Mutational analysis of a nanobody against a Blautia fibronectin type-III domain

An aspartate on a strand of the target stood out at this binding site, hydrogen-bonding to a run of consecutive nanobody residues. The target was a fibronectin type-III domain-containing protein from Blautia. All structures here were predicted by computer, and each outcome was calculated from the modelled interface rather than measured.

Target sequence: MQFFADLWHDGPQAGVKYYYYVVACKNGTTYNWKPSDNKYDDDEYDVITSGCSTAATASVSNTTIGKTKITSGKSSKGKVNLKWQKVNGAAGYVVYRSTKKGSRYTKIAEITKGSTVKYTDKTAKKGKKNYYKVRAVKANEAGVDVFSAYSAAKAVKVK

Starting nanobody: QVKLEESGGGLVQAGGSLRLSCAASERIFDIRAMAWFRQAPGAEREFVAVIGWISGATYYADSVKGRFTISRDNAKVTVYLQMNNLKREDTAVYFCAVSNTPRDPRYSEFYDYWGQGTQVTVSS

Co-folded model of the target and the binder:
Amino acid sequence: MQFFADLWHDGPQAGVKYYYYVVACKNGTTYNWKPSDNKYDDDEYDVITSGCSTAATASVSNTTIGKTKITSGKSSKGKVNLKWQKVNGAAGYVVYRSTKKGSRYTKIAEITKGSTVKYTDKTAKKGKKNYYKVRAVKANEAGVDVFSAYSAAKAVKVK
Amino acid sequence: QVKLEESGGGLVQAGGSLRLSCAASERIFDIRAMAWFRQAPGAEREFVAVIGWISGATYYADSVKGRFTISRDNAKVTVYLQMNNLKREDTAVYFCAVSNTPRDPRYSEFYDYWGQGTQVTVSS
């Protein structure tokens, strides 16, 4: 019950295997579910009952992408030059920054090529440690972006 | 507050073309996808096309495959819909939408932000 409620409310989640079966369960009454209005059809009562069907197997493709790590963070003249490890299969990356290691990261760049693994931050907070994270991105088969876990934070004191 | 503004709608003859645009306000955290939906009078809102924001990957409803092309410009935070060989059944209000979660893009319930819509009318 809870599994079906989560699926109905949130829809299929990437990287999760789902099992589907048709249920025609009753207590002396047969109900017909209509997909178009998402409810049982009250107009078709039938005293014949069937047991729940054997579950048919279907799955949403398991799409995941590995996290990267920032390999270099160097500052000069108020700027920070970042480099990170290329992730196989990535279509791109998103770069984040905070002045707090554990919180309040904001997006500072969207990189739309998986082969581009560097970025110059021209908006860093001078005289402070700036913390950077990167996520790798690829599409699933339905055209929705799937993000990796965040990289470990890279601290850079901005000069 | 995210705002989405569609433009480019209008009246066009069957067989003609239109190009829709939808610009989003900046500062949308982690866009996963932008999409177009449409709604004809008296009908439910239906999926048209989606594009993965970083990846550029696309997916189309069967009724528009080969005729419509979705594209995006990340710097302008703008999505486009090129509509070719328009048919009377394409007449609808077209809405752009943004998702920032990795859920099934075909269902309108899974989109977080919506535009006000732009009318497309295809005449004979």
């Amino acid at each position: 019950m809870q599994f079906f409620a989560d699926l109905w409310h949130d829809g299929p989640q990437a990287g999760v295997k789902y099992y589907y079966y048709v249920v025609a369960c009753k207590n002396g009454t047969t109900y017909n579910w209509k997909p178009s209005d998402n409810k049982y059809d009250d107009d078709e009562y039938d005293v014949i009952t069937s047991g729940c069907s054997t579950a048919a197997t279907a799955s949403v493709s398991n799409t995941t992408i590995g996290k990267t790590k920032i390999t270099s963070g160097k500052s000069s003249k108020g700027k920070v030059n970042l480099k990170w490890q290329k992730v196989n299969g990535a279509a791109g990356y998103v770069v984040y920054r905070s002045t707090k290691k554990g919180s309040r990261y904001t997006k500072i760049a969207e990189i739309t090529k998986g082969s581009t693994v560097k970025y110059t931050d021209k908006t860093a907070k001078k005289g402070k440690k700036n913390y950077y994270k990167v996520r790798a991105v690829k599409a699933n088969e339905a055209g929705v972006d799937v993000f990796s876990a965040y990289s470990a934070a890279k601290a850079v004191k901005v000069k | 507050q995210v705002k989405l503004e569609e433009s480019g709608g209008g009246l066009v003859q069957a067989g003609g073309s239109l190009r829709l645009s939808c610009a989003a306000s900046e500062r949308i955290f982690d866009i996963r996808a932008m999409a177009w939906f449409r709604q004809a009078p008296g009908a439910e809102r239906e999926f048209v096309a989606v594009i993965g924001w970083i990846s550029g990957a696309t997916y189309y409803a069967d009724s528009v495959k080969g005729r419509f092309t979705i594209s995006r410009d990340n710097a302008k935070v703008t999505v486009y819909l090129q509509m070719n060989n328009l048919k009377r059944e394409d007449t609808a209000v077209y809405f752009c939408a943004v998702s920032n979660t990795p859920r099934d893009p075909r269902y309108s319930e899974f989109y977080d932000y919506w535009g006000q819509g732009t009318q497309v009318t295809v005449s004979s």

Residues are numbered sequentially along each chain, without an antibody numbering scheme. The aspartate, target Asp145, bonded to the backbone of binder Trp53, Ile54 and Ser55 in CDR2, the second of the three binding loops. CDR1 lay against target Tyr96, Thr106, Lys107, Arg135 and Phe147, while CDR3 rested Pro105 on target Ala142 and Val144. Every mutation was made in the binder, and each mutant was compared with the current lead, initially the starting nanobody.

Mutant 1. The mutation p.Asp104Phe replaced a CDR3 aspartate that had no lasting contact with the target. It was predicted to be deleterious and was dropped. The new ring lay against target Phe3, Leu7 and Pro12, a chemically reasonable setting for phenylalanine, so the contacts did not explain the loss.

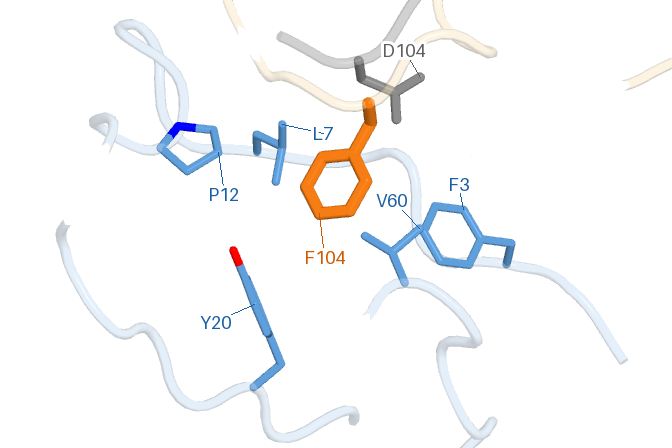
The site of p.Asp104Phe, with the old side chain in gray, the new one in orange, and target Phe3, Leu7, Pro12, Tyr20 and Val60 in blue. These views use one predicted model apiece and draw its polar contacts as dashes; the text goes by what most predictions agree on, which may be fewer bonds.

Mutant 2. In CDR2, p.Thr58Ile made a residue with no consistent target partner more hydrophobic. The change was predicted to be neutral, and the current lead stood. Ile58 also stayed clear of the target, which probably explained the indifference, although the nanobody shifted and its Ala57 met target Gly143.

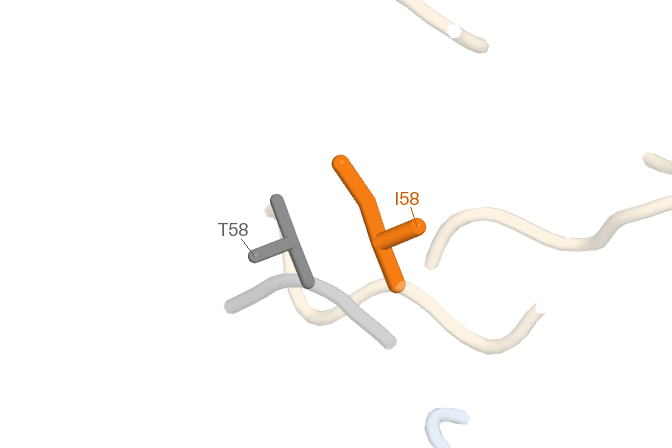
The site of p.Thr58Ile, with no target residue near enough to be drawn.

Mutant 3. This mutant combined p.Ile28Tyr in CDR1 with p.Ser55Arg in CDR2. The Ile28 backbone had hydrogen-bonded to target Lys107, while Ser55 had touched target Ala139 and bonded to Asp145 through both backbone and hydroxyl. The pair was predicted to be strongly deleterious and was discarded. The nanobody could no longer be placed reliably on the target. Arginine may have been too long for a niche that suited serine, despite the nearby negative charge, but neither mutation was tested alone.

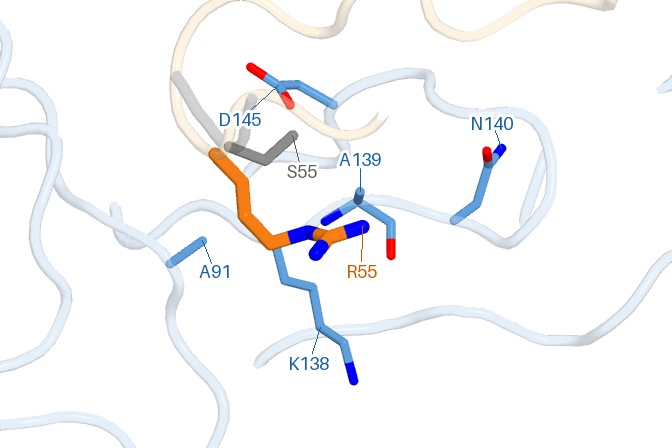
The mutation p.Ser55Arg, overlaid on the earlier design's pose, with target Ala91, Lys138, Ala139, Asn140 and Asp145.

Mutant 4. CDR2 Val50, which only grazed target Ala142, was enlarged by p.Val50Tyr. The effect was predicted to be neutral, so valine stayed. Tyr50 hydrogen-bonded to the backbone of target Ala142 and, along with binder Ala57, contacted Gly143. However, the pose moved, separating binder Asp30 from target Phe147 and breaking the backbone bonds from binder Arg32 and Gly52 to target Asp145 and Gly143, respectively. Gains and losses apparently cancelled.

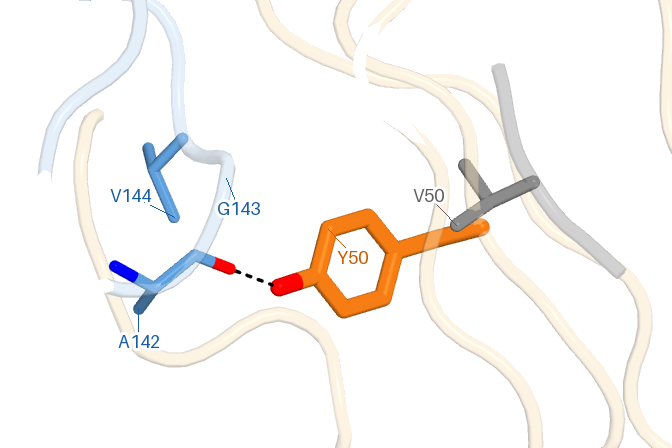
The mutation p.Val50Tyr beside target Ala142, Gly143 and Val144.

Mutant 5. Together, p.Trp53Arg and p.Ile54Lys placed positive charges in CDR2. Trp53 had hydrogen-bonded to target Glu110, Ile54 had nestled among Gly92, Val94, Glu110 and Val137, and both backbones had bonded to Asp145. Predicted to be strongly deleterious, the mutant was set aside. No dependable binding pose emerged. Burying lysine against valines was a plausible cost, even with acidic residues nearby, but it could not be separated from the loss of tryptophan.

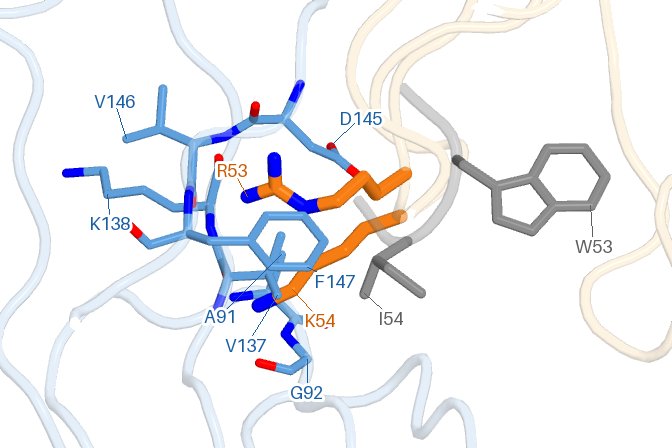
The mutations p.Trp53Arg and p.Ile54Lys, overlaid on the earlier design's pose, with target residues including Gly92, Val137, Asp145 and Phe147.

Mutant 6. Here p.Arg32Tyr in CDR1 accompanied p.Asp112Ala in CDR3. Arg32 had leaned on target Phe147 and paired its backbone with that of Asp145, but sat near the similarly charged Arg135. Binder Asp112 had no stable contact. The combination was predicted to be beneficial and became the current lead. Tyr32 kept the Phe147 contact without the backbone bond, and Ala112 remained unengaged. Relief of charge repulsion was a reasonable explanation, although either mutation could have contributed.

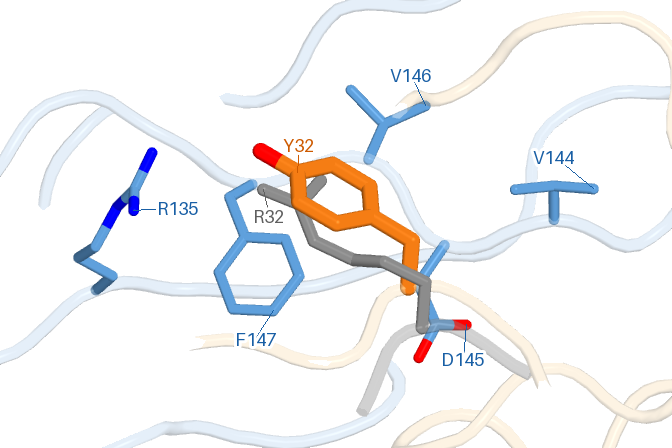
The mutation p.Arg32Tyr with target Arg135, Val144, Asp145, Val146 and Phe147.

Mutant 7. The mutation p.Asp30Tyr replaced a CDR1 aspartate that formed a salt bridge with target Arg135, hydrogen-bonded to Tyr96, and lay against both Tyr96 and Phe147. It was predicted to be strongly deleterious and was not kept. In an altered pose, Tyr30 offered only a hydrogen bond to target Tyr150, apparently too little to repay the lost charge pairing and packing.

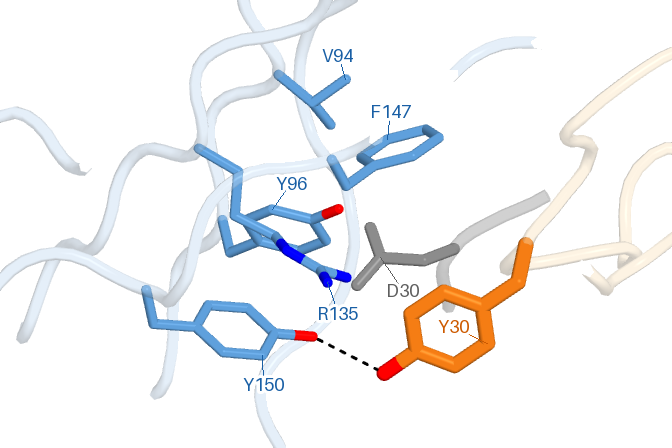
The mutation p.Asp30Tyr with target Val94, Tyr96, Arg135, Phe147 and Tyr150.

Mutant 8. The neighbouring Ile31, in marginal contact with target Lys107 and Phe147, was made acidic by p.Ile31Asp. This was predicted to be deleterious, and isoleucine was retained. The nanobody moved, bringing its Asp31 and Ile54 against target Phe147 and its Tyr59 against Ala142. In exchange, binder Ile28 lost its backbone bond to target Lys107, Phe29 left target Thr106, and Tyr32 left target Phe147. The disturbance to CDR1 probably outweighed the gains.

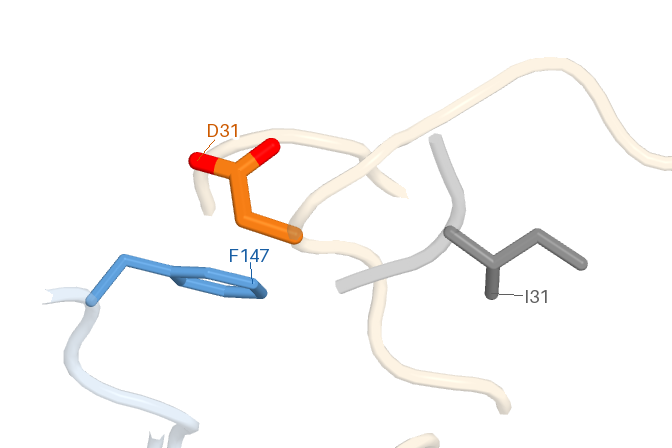
The mutation p.Ile31Asp beside target Phe147, with the earlier binder overlaid on the new pose.

Mutant 9. With p.Asp30Asn, the carboxylate that engaged target Arg135, Tyr96 and Phe147 became an uncharged amide of similar size. The substitution was predicted to be deleterious, leaving the current lead in place. Asn30 still hydrogen-bonded to Tyr96, but the pose shifted and both the salt bridge and the aromatic packing disappeared. This suggested that charge mattered while residue 30 faced target Arg135.

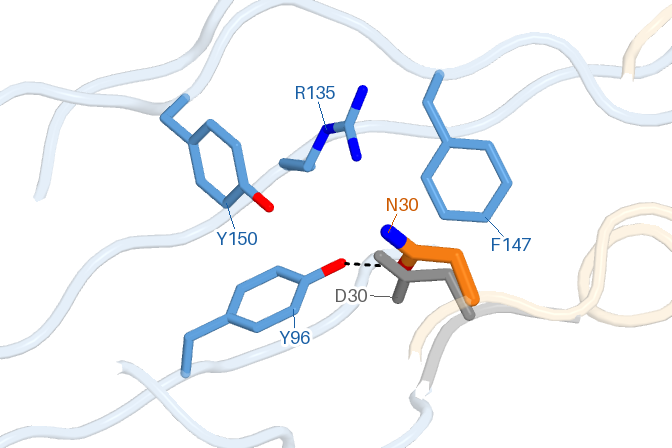
The mutation p.Asp30Asn with target Tyr96, Arg135, Phe147 and Tyr150, the earlier binder overlaid on the new pose.

Mutant 10. The mutation p.Asp30Gly removed the same side chain from among target Tyr96, Arg135 and Phe147. It was predicted to be strongly deleterious and was rejected. Gly30 found no lasting partner, and as the nanobody moved, the backbones of its Ile28 and Phe29 lost their hydrogen bonds to target Lys107. Besides offering no replacement contact, the flexible glycine may have loosened the surrounding loop.

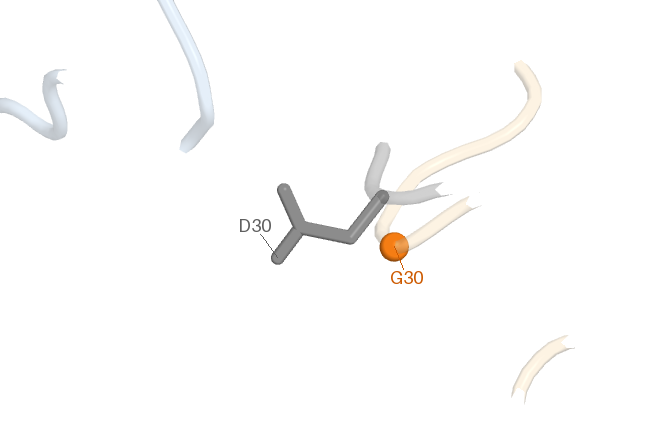
The site of p.Asp30Gly, with the earlier binder overlaid on the new pose and no target residue close enough to show.

Mutant 11. In CDR3, p.Arg103Met removed the charge from a residue that just brushed target Val144. The mutant was predicted to be neutral and was not carried forward. Although the pose changed, methionine made the same glancing contact, suggesting that neither side chain contributed much.

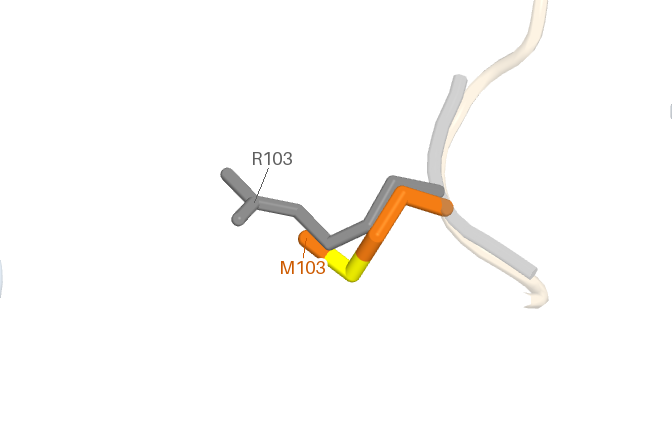
The site of p.Arg103Met, with no target residue within drawing distance.

Mutant 12. The mutation p.Ile54Leu rearranged the branching of the CDR2 side chain seated among target Gly92, Val94, Glu110 and Val137. It was predicted to be strongly deleterious, so Ile54 stayed. Leucine preserved most of that packing and the backbone bond to Asp145, but no longer reached Gly92, and binder Asp30 lost its packing against target Tyr96. These modest changes only partly explained so large an effect, but they suggested that the patch selected for shape as well as hydrophobicity.

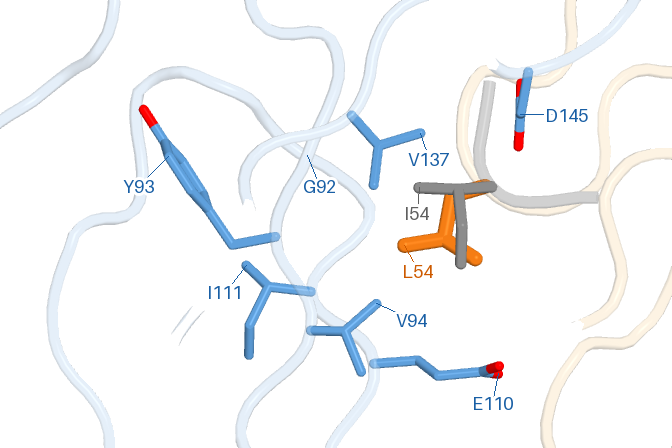
The mutation p.Ile54Leu among target residues including Gly92, Val94, Glu110, Val137 and Asp145.

Mutant 13. Binder Tyr32, whose ring rested on target Phe147, was shortened by p.Tyr32Asn. This change was predicted to be beneficial, and the mutant became the current lead. Asn32 kept the Phe147 contact, restored the backbone pairing with target Asp145, and added a side-chain hydrogen bond to the Asp145 backbone. The adjusted pose also brought binder Phe110 against target Ala58. Asparagine seemed to combine the advantages of its predecessors, pairing backbones as arginine had while, like tyrosine, placing no positive charge beside target Arg135.

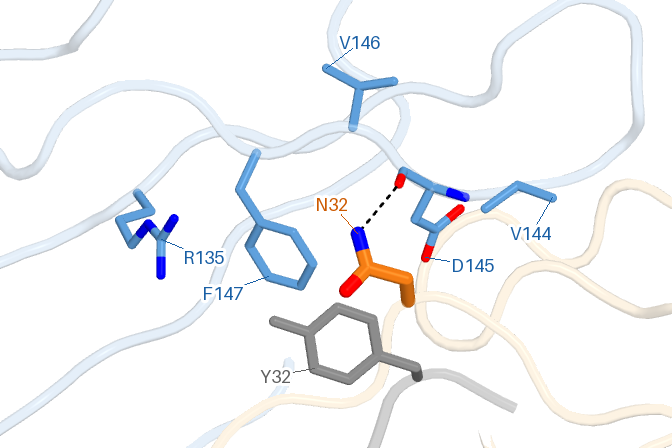
The mutation p.Tyr32Asn with target Arg135, Val144, Asp145, Val146 and Phe147.

Mutant 14. The reversion p.Asn32Tyr was combined with p.Asp104Asn. Asn32 had engaged target Asp145 and Phe147, and binder Asp104 by now touched target Ser59. The pair was predicted to be deleterious, and neither mutation was kept. Tyr32 retained only the Phe147 contact, and Asn104 had no steady partner. In the shifted pose, binder Asn74 gained a hydrogen bond to target Glu110, but binder Ala33, Gly52 and Pro105 lost their respective contacts with target Val144, Gly143 and Ala142. The result agreed with the preference for asparagine in mutant 13, leaving the share of p.Asp104Asn unknown.

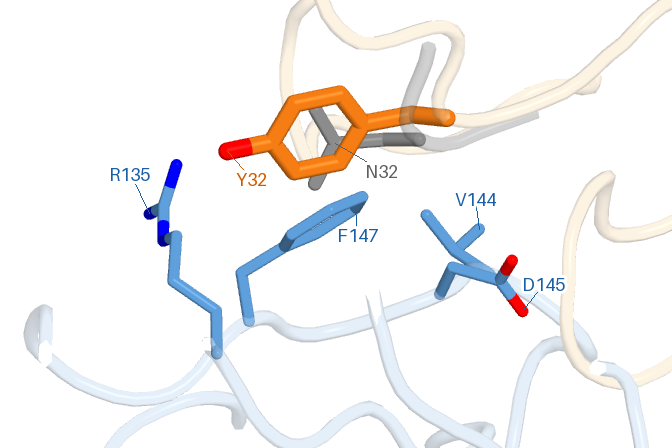
The mutation p.Asn32Tyr with target Arg135, Val144, Asp145 and Phe147.

Mutant 15. The mutation p.Asp30Tyr was made again, now alongside Asn32. In this background, Asp30 had hydrogen-bonded to target Tyr96 and formed the salt bridge with Arg135. The mutant was predicted to be beneficial and took over as the current lead. The nanobody settled differently, with Tyr30 against target Pro35, binder Val2 against Asn38, and binder Phe29 touching Tyr40 and pairing its backbone with that of Asn38. Aromatic rings pack well on proline, and engaging this target loop probably repaid the lost salt bridge, a compensation absent from mutant 7. The two mutants differed only at position 32, so the effect of Tyr30 depended on that neighbour.

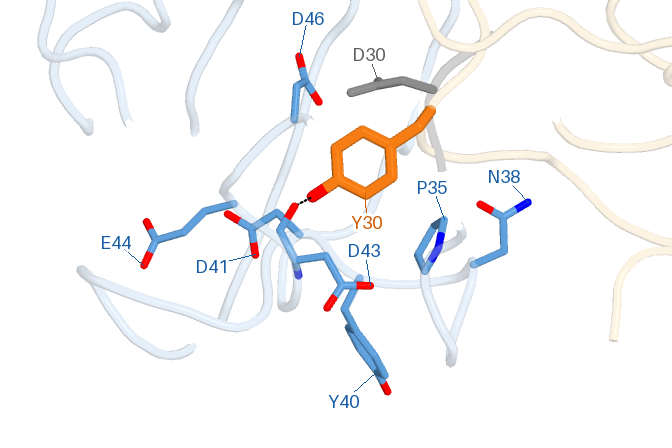
The mutation p.Asp30Tyr with target residues including Pro35, Asn38, Tyr40 and Asp41, the earlier binder overlaid on the new pose.

Mutant 15 was the best design overall, carrying p.Asp30Tyr, p.Arg32Asn and p.Asp112Ala relative to the start. It was predicted to be far better than the starting nanobody, and its interface was modelled with confidence.

Final nanobody: QVKLEESGGGLVQAGGSLRLSCAASERIFYINAMAWFRQAPGAEREFVAVIGWISGATYYADSVKGRFTISRDNAKVTVYLQMNNLKREDTAVYFCAVSNTPRDPRYSEFYAYWGQGTQVTVSS

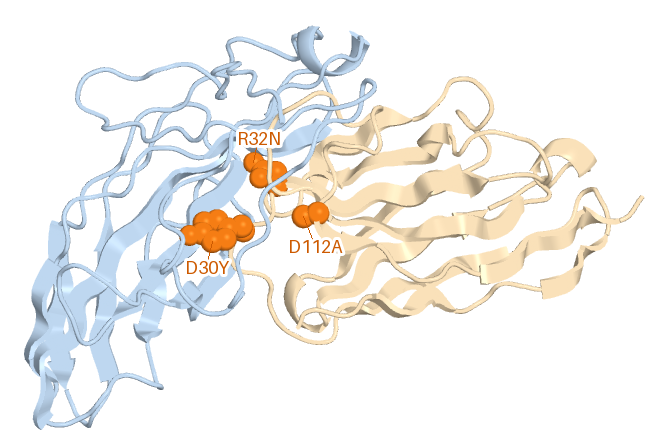
The final complex, with the target in pale blue, the nanobody in pale orange, and the side chains that differ from the start as orange spheres.

The predictions favored a binder anchored around target Asp145 by the backbone of positions 53 to 55. Within that stretch, binder Trp53 hydrogen-bonded to target Glu110, the small polar Ser55 added its hydroxyl to the hold on Asp145, and the beta-branched Ile54 fitted target Gly92, Val94 and Val137. At binder position 32, they favored a short, uncharged amide able to bond to the Asp145 backbone. Position 30 was best as aspartate, paired with target Arg135, when residue 32 was tyrosine, but better as tyrosine, against target Pro35, once Asn32 was present. Binder Ile28 and Phe29 supported this arrangement through backbone bonds to target Lys107, and CDR3 added contacts that included Ala112 against target Lys34, though that alanine was never tested alone.

The predictions argued against leucine at binder position 54, aspartate at 31, phenylalanine at 104, and giving up the Asp30 salt bridge without compensating contacts. Both double mutants that put long, positive side chains within positions 53 to 55 fared very poorly, while the substitutions tried at 50, 58 and 103 offered no predicted gain.